Side-chain changes at the interface of a nanobody with a Microvirga KTSC domain-containing protein

The starting design was a 117-residue nanobody that lay across a strand and the adjoining loop of its target, a KTSC domain-containing protein from Microvirga.

The target sequence, which may be one domain of the protein, was: MSGYDRSSSQEAANIQTFGSDVKDATVLSEGNVFVVQVETAQGDFFSLPHTSYAAASATAERLLCA

The starting design was: QVQLQESGGGLVQAGGSLRLSCAASGSTISTYTMGWYRQAPGKQRELVAVIYPGMIDYADSVKGRFTISRDNAKNTVYLQMDSLRPEDTAVYYCNAIAFGRSNEDYWGQGTQVTVSS

Structure prediction before any mutation:
């Protein structure tokens, strides 16, 4: 249940940030910027630029931890 | 539509400090992804710092020396630049991305920062 509790906590954070939970999060490289492209359960898209692949990958992993 | 106006650039000696401001008009930016980019002559534009709800990130080259912040009451984002080095010389651009769209972003005109040795 601990992983489920963590998933529920991240779902609440996603709803607060994006208006709904995260369906998908993909890291794209655009030149020297690493963008997490987020698709929400409601079908909205968000772009979150990061300065490194490691930072972007960590963000994507966190948003999908449900 | 959002308009972004950068200010605070100039000439400073190495080891000095500058504070860049990015004043936004046309919409409230409190929930936007706000970033500072820089471009030196002959180099690619690079992301220096980014802030969005629950997240701040810095390029390794500026970590510990630069601080991004947001003042929602003034609808303004800042870049405090301390311990400046000649390699920080560049045009600095403010960028705003509204939540909900990946290709609808806004750019300021840029402000020149020149760090002399």
């Amino acid at each position: 249940m601990s992983g489920y509790d963590r998933s529920s906590s991240q779902e609440a954070a996603n709803i607060q940030t994006f208006g709904s939970d995260v369906k998908d999060a993909t890291v794209l490289s655009e030149g020297n910027v690493f963008v997490v492209q987020v698709e929400t359960a409601q079908g909205d898209f968000f772009s979150l630029p990061h300065t490194s692949y490691a930072a972007a990958s960590a963000t994507a992993e966190r948003l999908l931890c449900a | 539509q959002v308009q972004l106006q950068e200010s605070g650039g100039g000439l400073v000696q190495a080891g000095g400090s500058l504070r860049l401001s990015c004043a936004a008009s046309g919409s409230t930016i409190s929930t936007y992804t706000m970033g500072w980019y820089r471009q030196a002559p002959g180099k690619q534009r690079e992301l220096v710092a980014v802030i969005y709800p629950g997240m701040i990130d810095y390029a390794d080259s500026v970590k510990g020396r630069f601080t991004i912040s947001r003042d929602n009451a003034k609808n303004t984002v800042y870049l405090q630049m301390d311990s400046l080095r000649p390699e920080d010389t560049a045009v600095y651009y403010c960028n705003a991305i509204a939540f909900g769209r990946s290709n609808e972003d806004y750019w300021g005109q840029g402000t020149q920062v020149t760090v002399s040795s």

Residues are numbered sequentially along each chain, without antibody conventions. The target's P49 lay at the centre, surrounded by the binder's T33 in CDR1, L47 in the framework, V50 in CDR2 and I97 in CDR3. In CDR2, Y52 and M55 rested on the target's L48 and H50, respectively, while D57 and the backbone of Y58 hydrogen-bonded to the target's T51. In CDR3, F99 leaned on the target's F46.

All structures, and all verdicts on whether binding rose, fell or held, were computed rather than measured. Each mutant was built from the best design so far, the incumbent, and compared with it.

The first mutant, carrying P53R, F99Y and N103P, scored about level with the starting design. In CDR2, R53 reached the target's T17 and hydrogen-bonded to its backbone. In CDR3, Y99 kept the target's F46 and added D44, while P103 met the target's F45. These additional contacts brought no clear advantage, and the mutations were not kept.

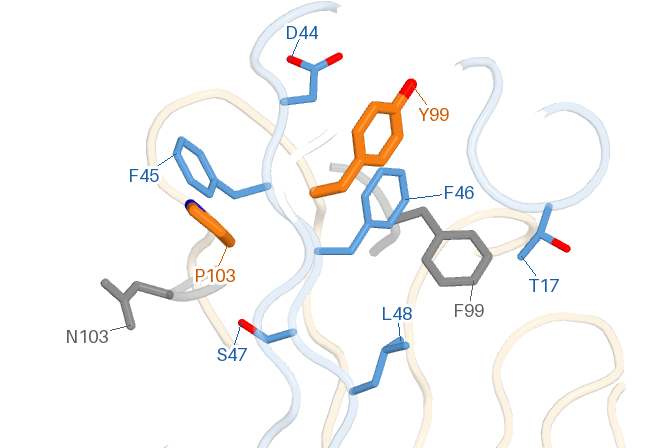
F99Y and N103P near the target's D44, F45 and F46, with old side chains in gray, new ones in orange and target residues in blue. Throughout, dashed lines are the polar contacts of just the one model drawn; the text goes by what most predictions agree on, which may be fewer bonds.

With Y58R and I97S, the modelled interaction got weaker. Binder position 58 still bonded to the target's T51, as it did so through its backbone. The small, polar serine at 97, however, lost the isoleucine's contact with the target's P49. Losing nonpolar cover for that ring was a plausible cause, although the arginine may have contributed.

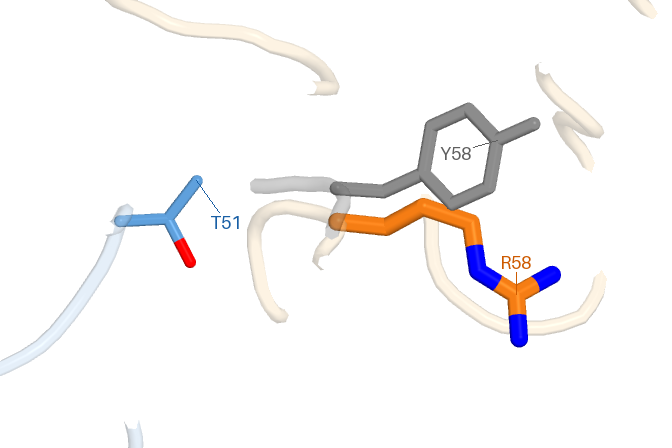
Y58R beside the target's T51.

The combination of Y52L, D57Y and G100S was far less likely to bind, by the model. The mutant could not be placed reliably on the target, so its contacts were unknown. It had given up both the ring that lay on the target's L48 and the carboxylate suited to bonding with the target's T51, and had added a side chain where CDR3 skimmed the target's F45 and F46.

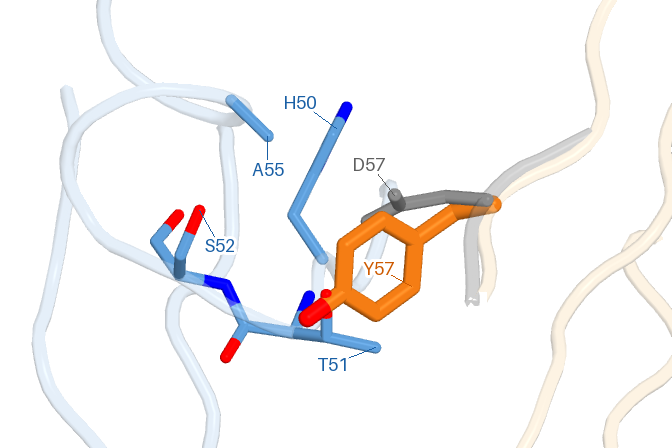
D57Y laid onto the earlier design's pose, near the target's H50, T51 and S52.

A mutant with Y52L, D57I and S102D scored far below the incumbent and again had no dependable position on the target. An isoleucine side chain cannot accept hydrogen bonds from the target's T51 as aspartate can. Since the binder's S102 had made no lasting contact, the CDR2 mutations were the likelier cause.

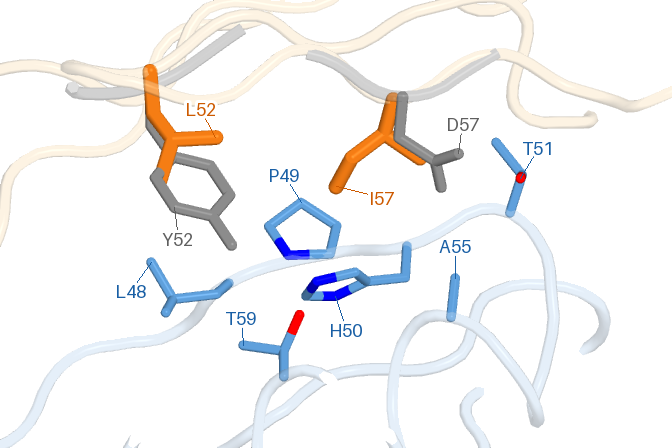
D57I and Y52L laid onto the earlier design's pose, near the target's L48, H50 and T51.

Y58K and S102T together weakened the modelled interaction. Neither new residue held a contact, and the binder shifted. Its Y52 gained a bond to the backbone of the target's P49, but binder positions 57 and 58 lost their hydrogen bonds to the target's T51, and framework R45 lost its bond to the target's N32. The losses apparently outweighed the gains.

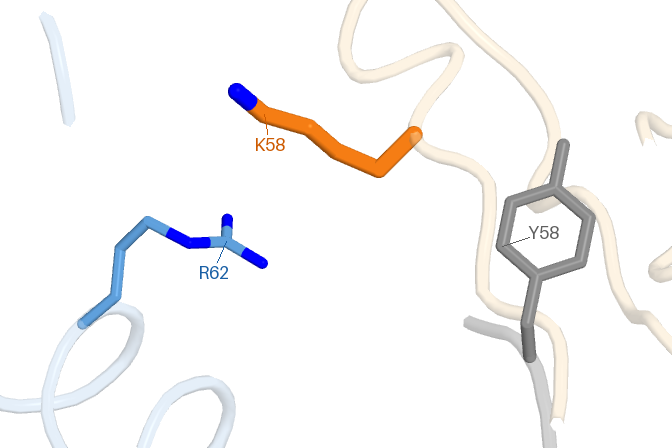
Y58K and the target's R62, with the old binder laid onto the new pose.

After Y52H and S102D, the design was about as likely to bind as before, by the model, and the incumbent stood. Histidine lay on the target's L48 as tyrosine had, suggesting that a smaller aromatic ring could do the same job. Binder position 102 remained free of the target despite its new charge.

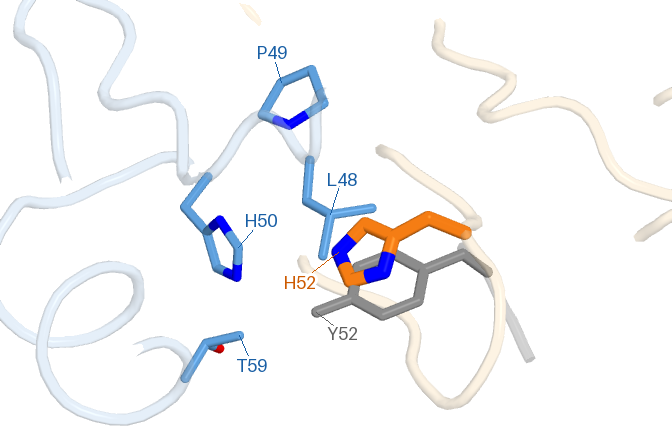
Y52H beside the target's L48, P49 and H50.

The mutations Y52I, M55L and G100Y made the modelled interaction much weaker. The binder's I52 still touched the target's L48, and Y100 formed a main-chain hydrogen bond with the target's F45, but L55 left the target's H50 and only grazed its R62. Branched aliphatic side chains may have fitted this part of CDR2 poorly, though the contacts did not fully explain so large a drop.

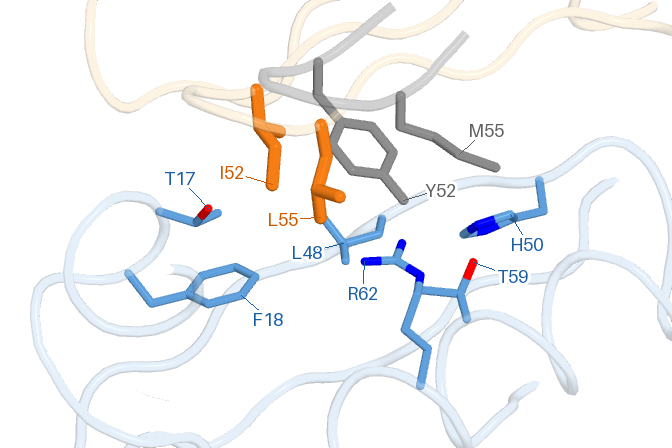
Y52I and M55L among the target's L48, H50 and R62.

The mutant bearing I97K, R101Y and S102Y scored below the incumbent. K97 lay against the target's S47 and P49, and Y101 settled on the target's G43 and F45, where arginine had only brushed F45. Y102 found no partner, and the binder's A59 left the target's T51. Contact in CDR3 had grown, so the cost may have come from placing a charged lysine against the nonpolar proline.

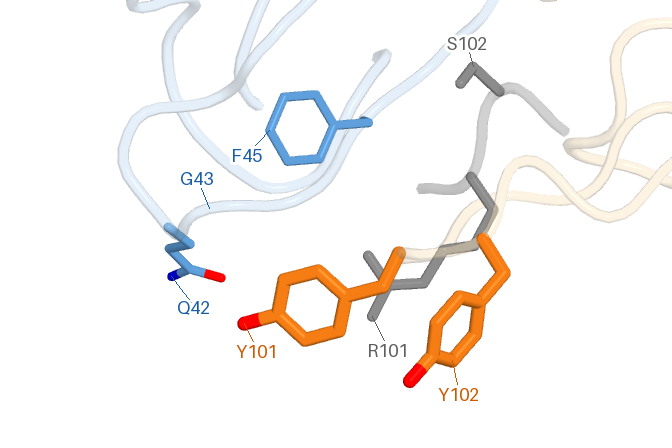
R101Y and S102Y near the target's Q42, G43 and F45, with the old binder laid onto the new pose.

Y52S with I97Q left the design less likely to bind, by the model. Serine scarcely reached the target's L48, and glutamine made only glancing contact with the target's S47 and P49. Both mutations put polar groups where side chains had rested on nonpolar surface, which probably accounted for the decline.

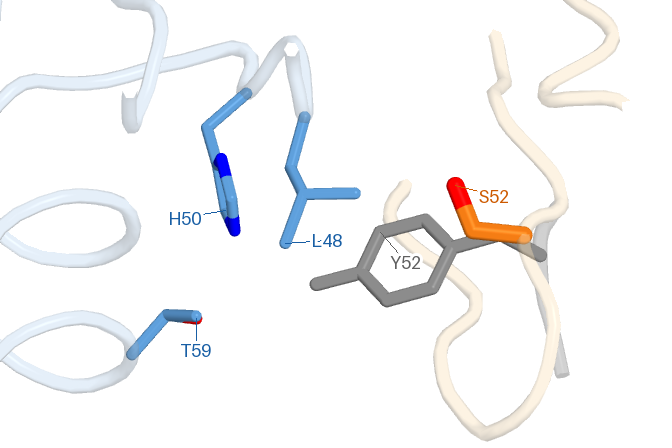
Y52S near the target's L48 and H50.

With Y52F, M55F and N103L, the modelled interaction got stronger, and this mutant became the incumbent. Lacking the hydroxyl, F52 contacted the target's T17 and F18 as well as L48, while F55 stayed on the target's H50. L103 lay across the target's F45, F46 and S47, where asparagine had held nothing. The binder's T33 and R101 also gained hydrogen bonds to the target backbone at S47 and G43, respectively. Broader hydrophobic contact was a reasonable explanation, but no single mutation could be credited.

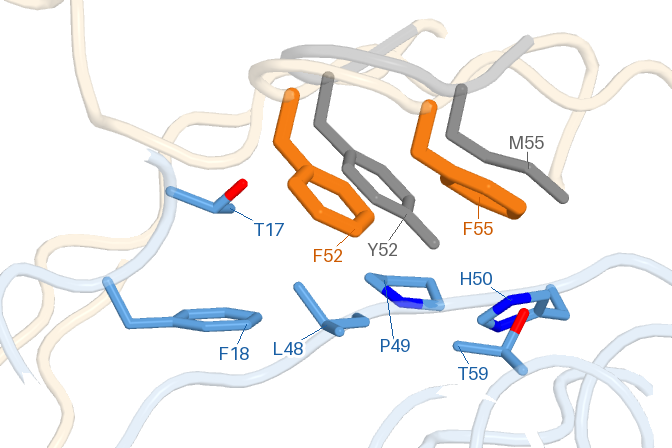
Y52F and M55F among the target's T17, F18, L48 and H50.

Adding F99N and S102R gave a mutant that scored above the new incumbent, and both mutations were carried forward. N99 preserved the contact with the target's F46 and added a hydrogen bond to the backbone of its S47. An amide can pair with exposed backbone groups on a strand, as a phenyl ring cannot. R102 had no persistent partner, so the visible gain lay at 99, although the two mutations were not tested apart.

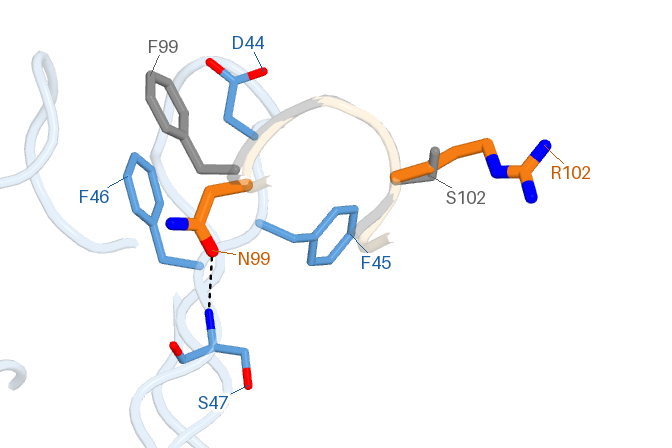
F99N and S102R with the target's D44, F45, F46 and S47.

F55S, D57R and G100Q made the design much less likely to bind, by the model. S55 lost the ring's contacts with the target's L48 and H50, and the long, positive R57 no longer bonded to the target's T51. The binder moved, drawing its F52 off the target's T17 and F18, and the backbone at binder position 100 bonded to the target's Q37 instead of F45. CDR2 appeared to have lost its footing.

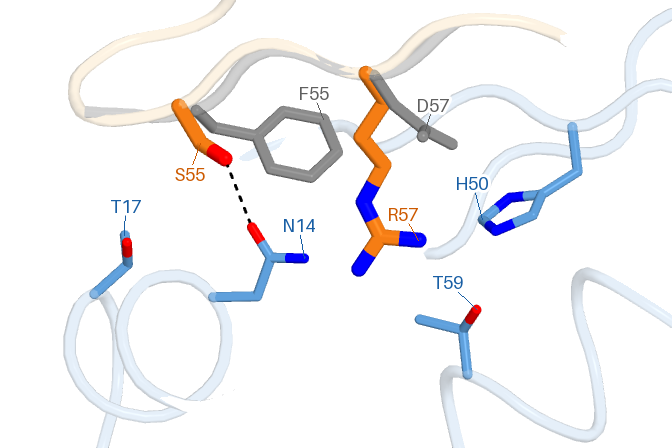
D57R and F55S near the target's H50 and T59, with the old binder laid onto the new pose.

The modelled interaction was essentially unchanged by Y58F and L103I, which were not retained. F58 bonded to the target's T51 through its backbone, for which no hydroxyl was needed. I103 lost the leucine's contact with the target's Q37 but still covered its F45, F46 and S47, suggesting that either aliphatic residue suited this patch.

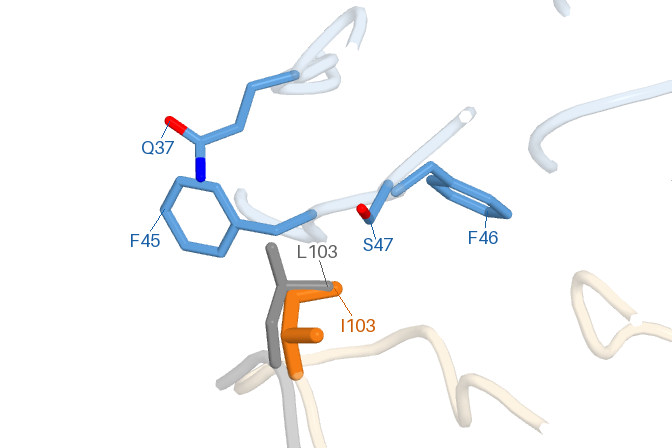
L103I against the target's Q37, F45, F46 and S47.

The mutant combining F52Y, I97L and L103T scored far below the incumbent. With its hydroxyl restored, Y52 kept the target's T17 and L48 but lost F18 and F46. L97 touched the same residues as isoleucine had, and T103 left the target's Q37 while gaining a hydrogen bond to its S47. The lost aromatic contacts may have mattered, as may the smaller nonpolar surface at 103, and the new bond evidently did not compensate.

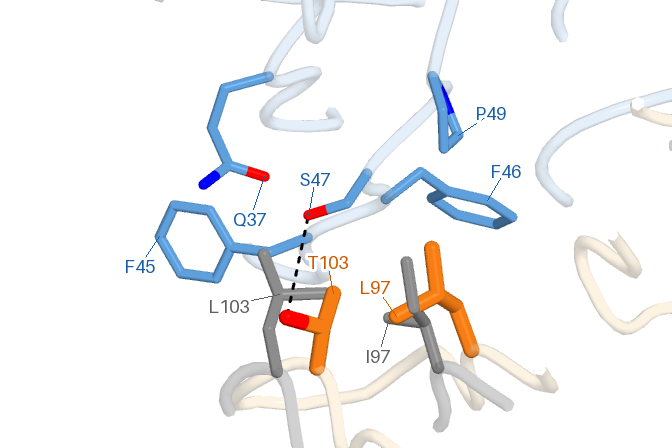
L103T and I97L along the target's F45, F46, S47 and P49.

G54I and F55Y produced a design more likely to bind, by the model, and it replaced the incumbent. In CDR2, I54 reached the target's helical residue T17, where glycine had made no lasting contact. Y55 kept the ring on the target's L48 and H50 and added a hydrogen bond to the backbone of its P49, presumably through the hydroxyl. Each mutation added a contact without sacrificing one, and either or both could have helped.

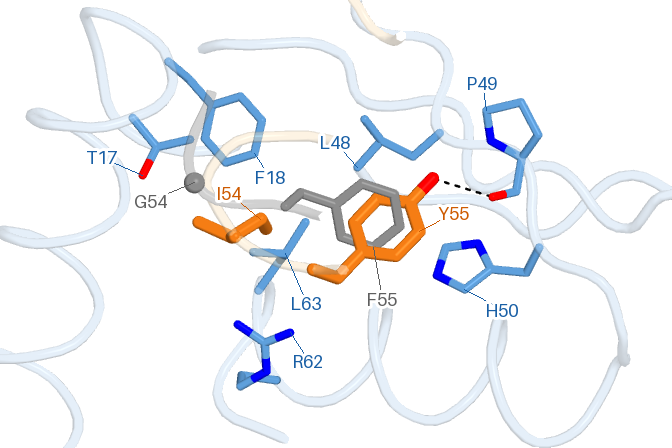
F55Y and G54I near the target's T17, L48, P49 and H50.

With F52W and G100Y, the modelled interaction became far weaker. Tryptophan retained the target's T17, F18 and L48 but lost F46, while Y100 kept the main-chain bond with the target's F45. Elsewhere, the binder's T33 and N99 lost their hydrogen bonds to the target's S47, and I97 no longer touched it. The added bulk may have kept the binder from seating closely along the strand.

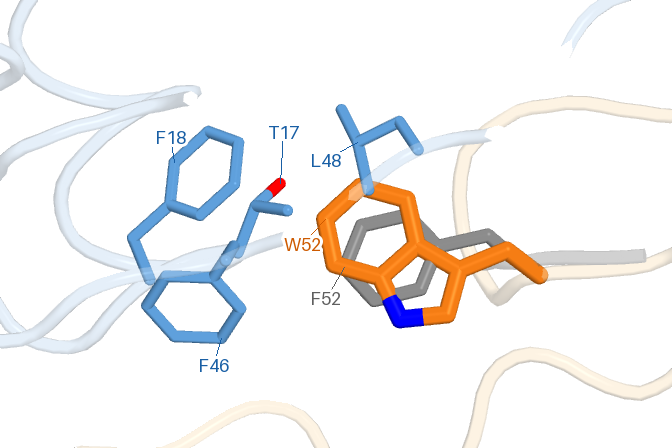
F52W among the target's T17, F18, F46 and L48.

The pair D57A and R101N scored far below the incumbent, and no trustworthy arrangement of the complex emerged. In the incumbent, D57 had bonded to the side chain and backbone of the target's T51. R101 had formed a salt bridge with the target's D44 and hydrogen bonds to the target backbone at Q42 and G43. Alanine has no polar side chain and asparagine is short and neutral, so the mutant probably lost anchors at both ends of the interface.

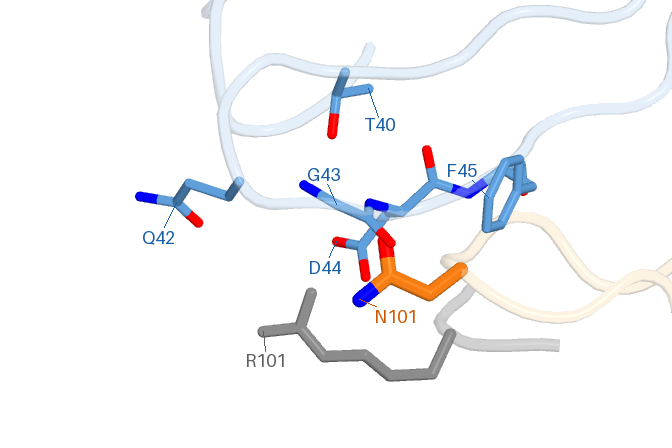
R101N laid onto the earlier design's pose, near the target's Q42, G43 and D44.

F52L and N99D left the design far less likely to bind, by the model. Leucine held only the target's L48, giving up T17, F18 and F46. D99 just brushed the target's F46 and lost the bond to its S47, consistent with a carboxylate being unable to donate a hydrogen bond as an amide does. The neighbouring G100 and R101 also lost bonds to the target backbone at F45, Q42 and G43, suggesting that CDR3 had loosened.

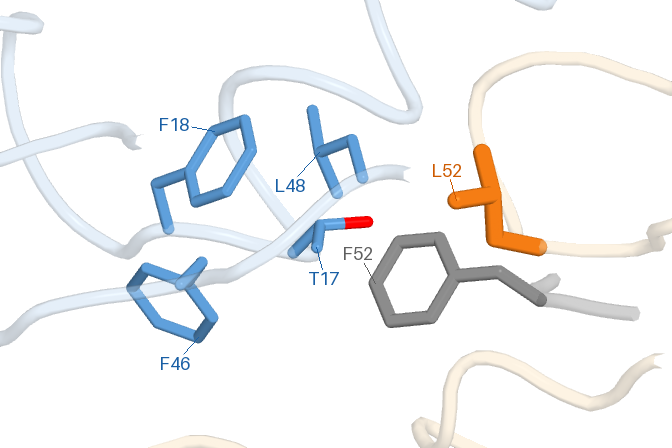
F52L with the target's T17, F18, F46 and L48.

The best design overall carried Y52F, G54I, M55Y, F99N, S102R and N103L. It scored far above the starting design, and its interface was predicted with confidence.

Its sequence was: QVQLQESGGGLVQAGGSLRLSCAASGSTISTYTMGWYRQAPGKQRELVAVIFPIYIDYADSVKGRFTISRDNAKNTVYLQMDSLRPEDTAVYYCNAIANGRRLEDYWGQGTQVTVSS

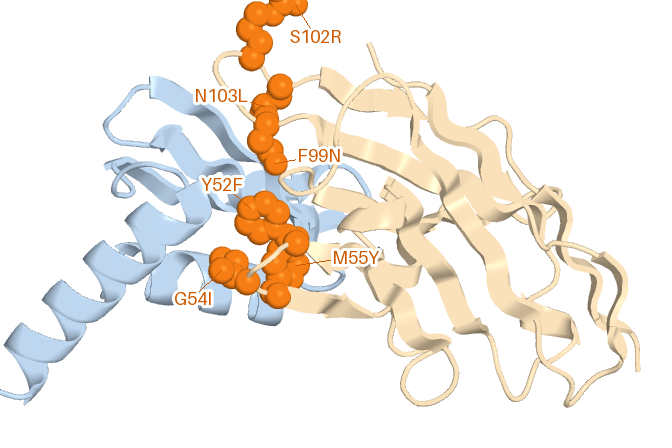
The whole final complex, with the target in pale blue, the binder in pale orange and side chains that differ from the start as orange spheres.

Taken together, the predictions favored a binder that covered the target's nonpolar surface from F45 to P49 and secured each end with polar contacts. Binder position 52 did best as phenylalanine, lying among the target's T17, F18, F46 and L48, accompanied by a hydrophobic residue at 54 and a tyrosine at 55 that could both pack and hydrogen-bond. The binder's T33, L47, V50 and I97 enclosed the target's P49, and leucine or isoleucine at 103 covered the target's F45 and F46. The favored polar residues were aspartate at 57 for the target's T51, asparagine at 99 for its S47 backbone, and arginine at 101 for its Q42 to D44. Binder position 102 showed no direct role.

The predictions disfavored mutants that replaced the binder's D57, G100 or I97, put an aliphatic residue, serine or tryptophan at 52, or placed a positive charge at 58. Because these mutations always came with others, each warning remained an inference. Extra contacts alone were not enough, and the favored designs added them while preserving the hydrophobic centre and its polar anchors.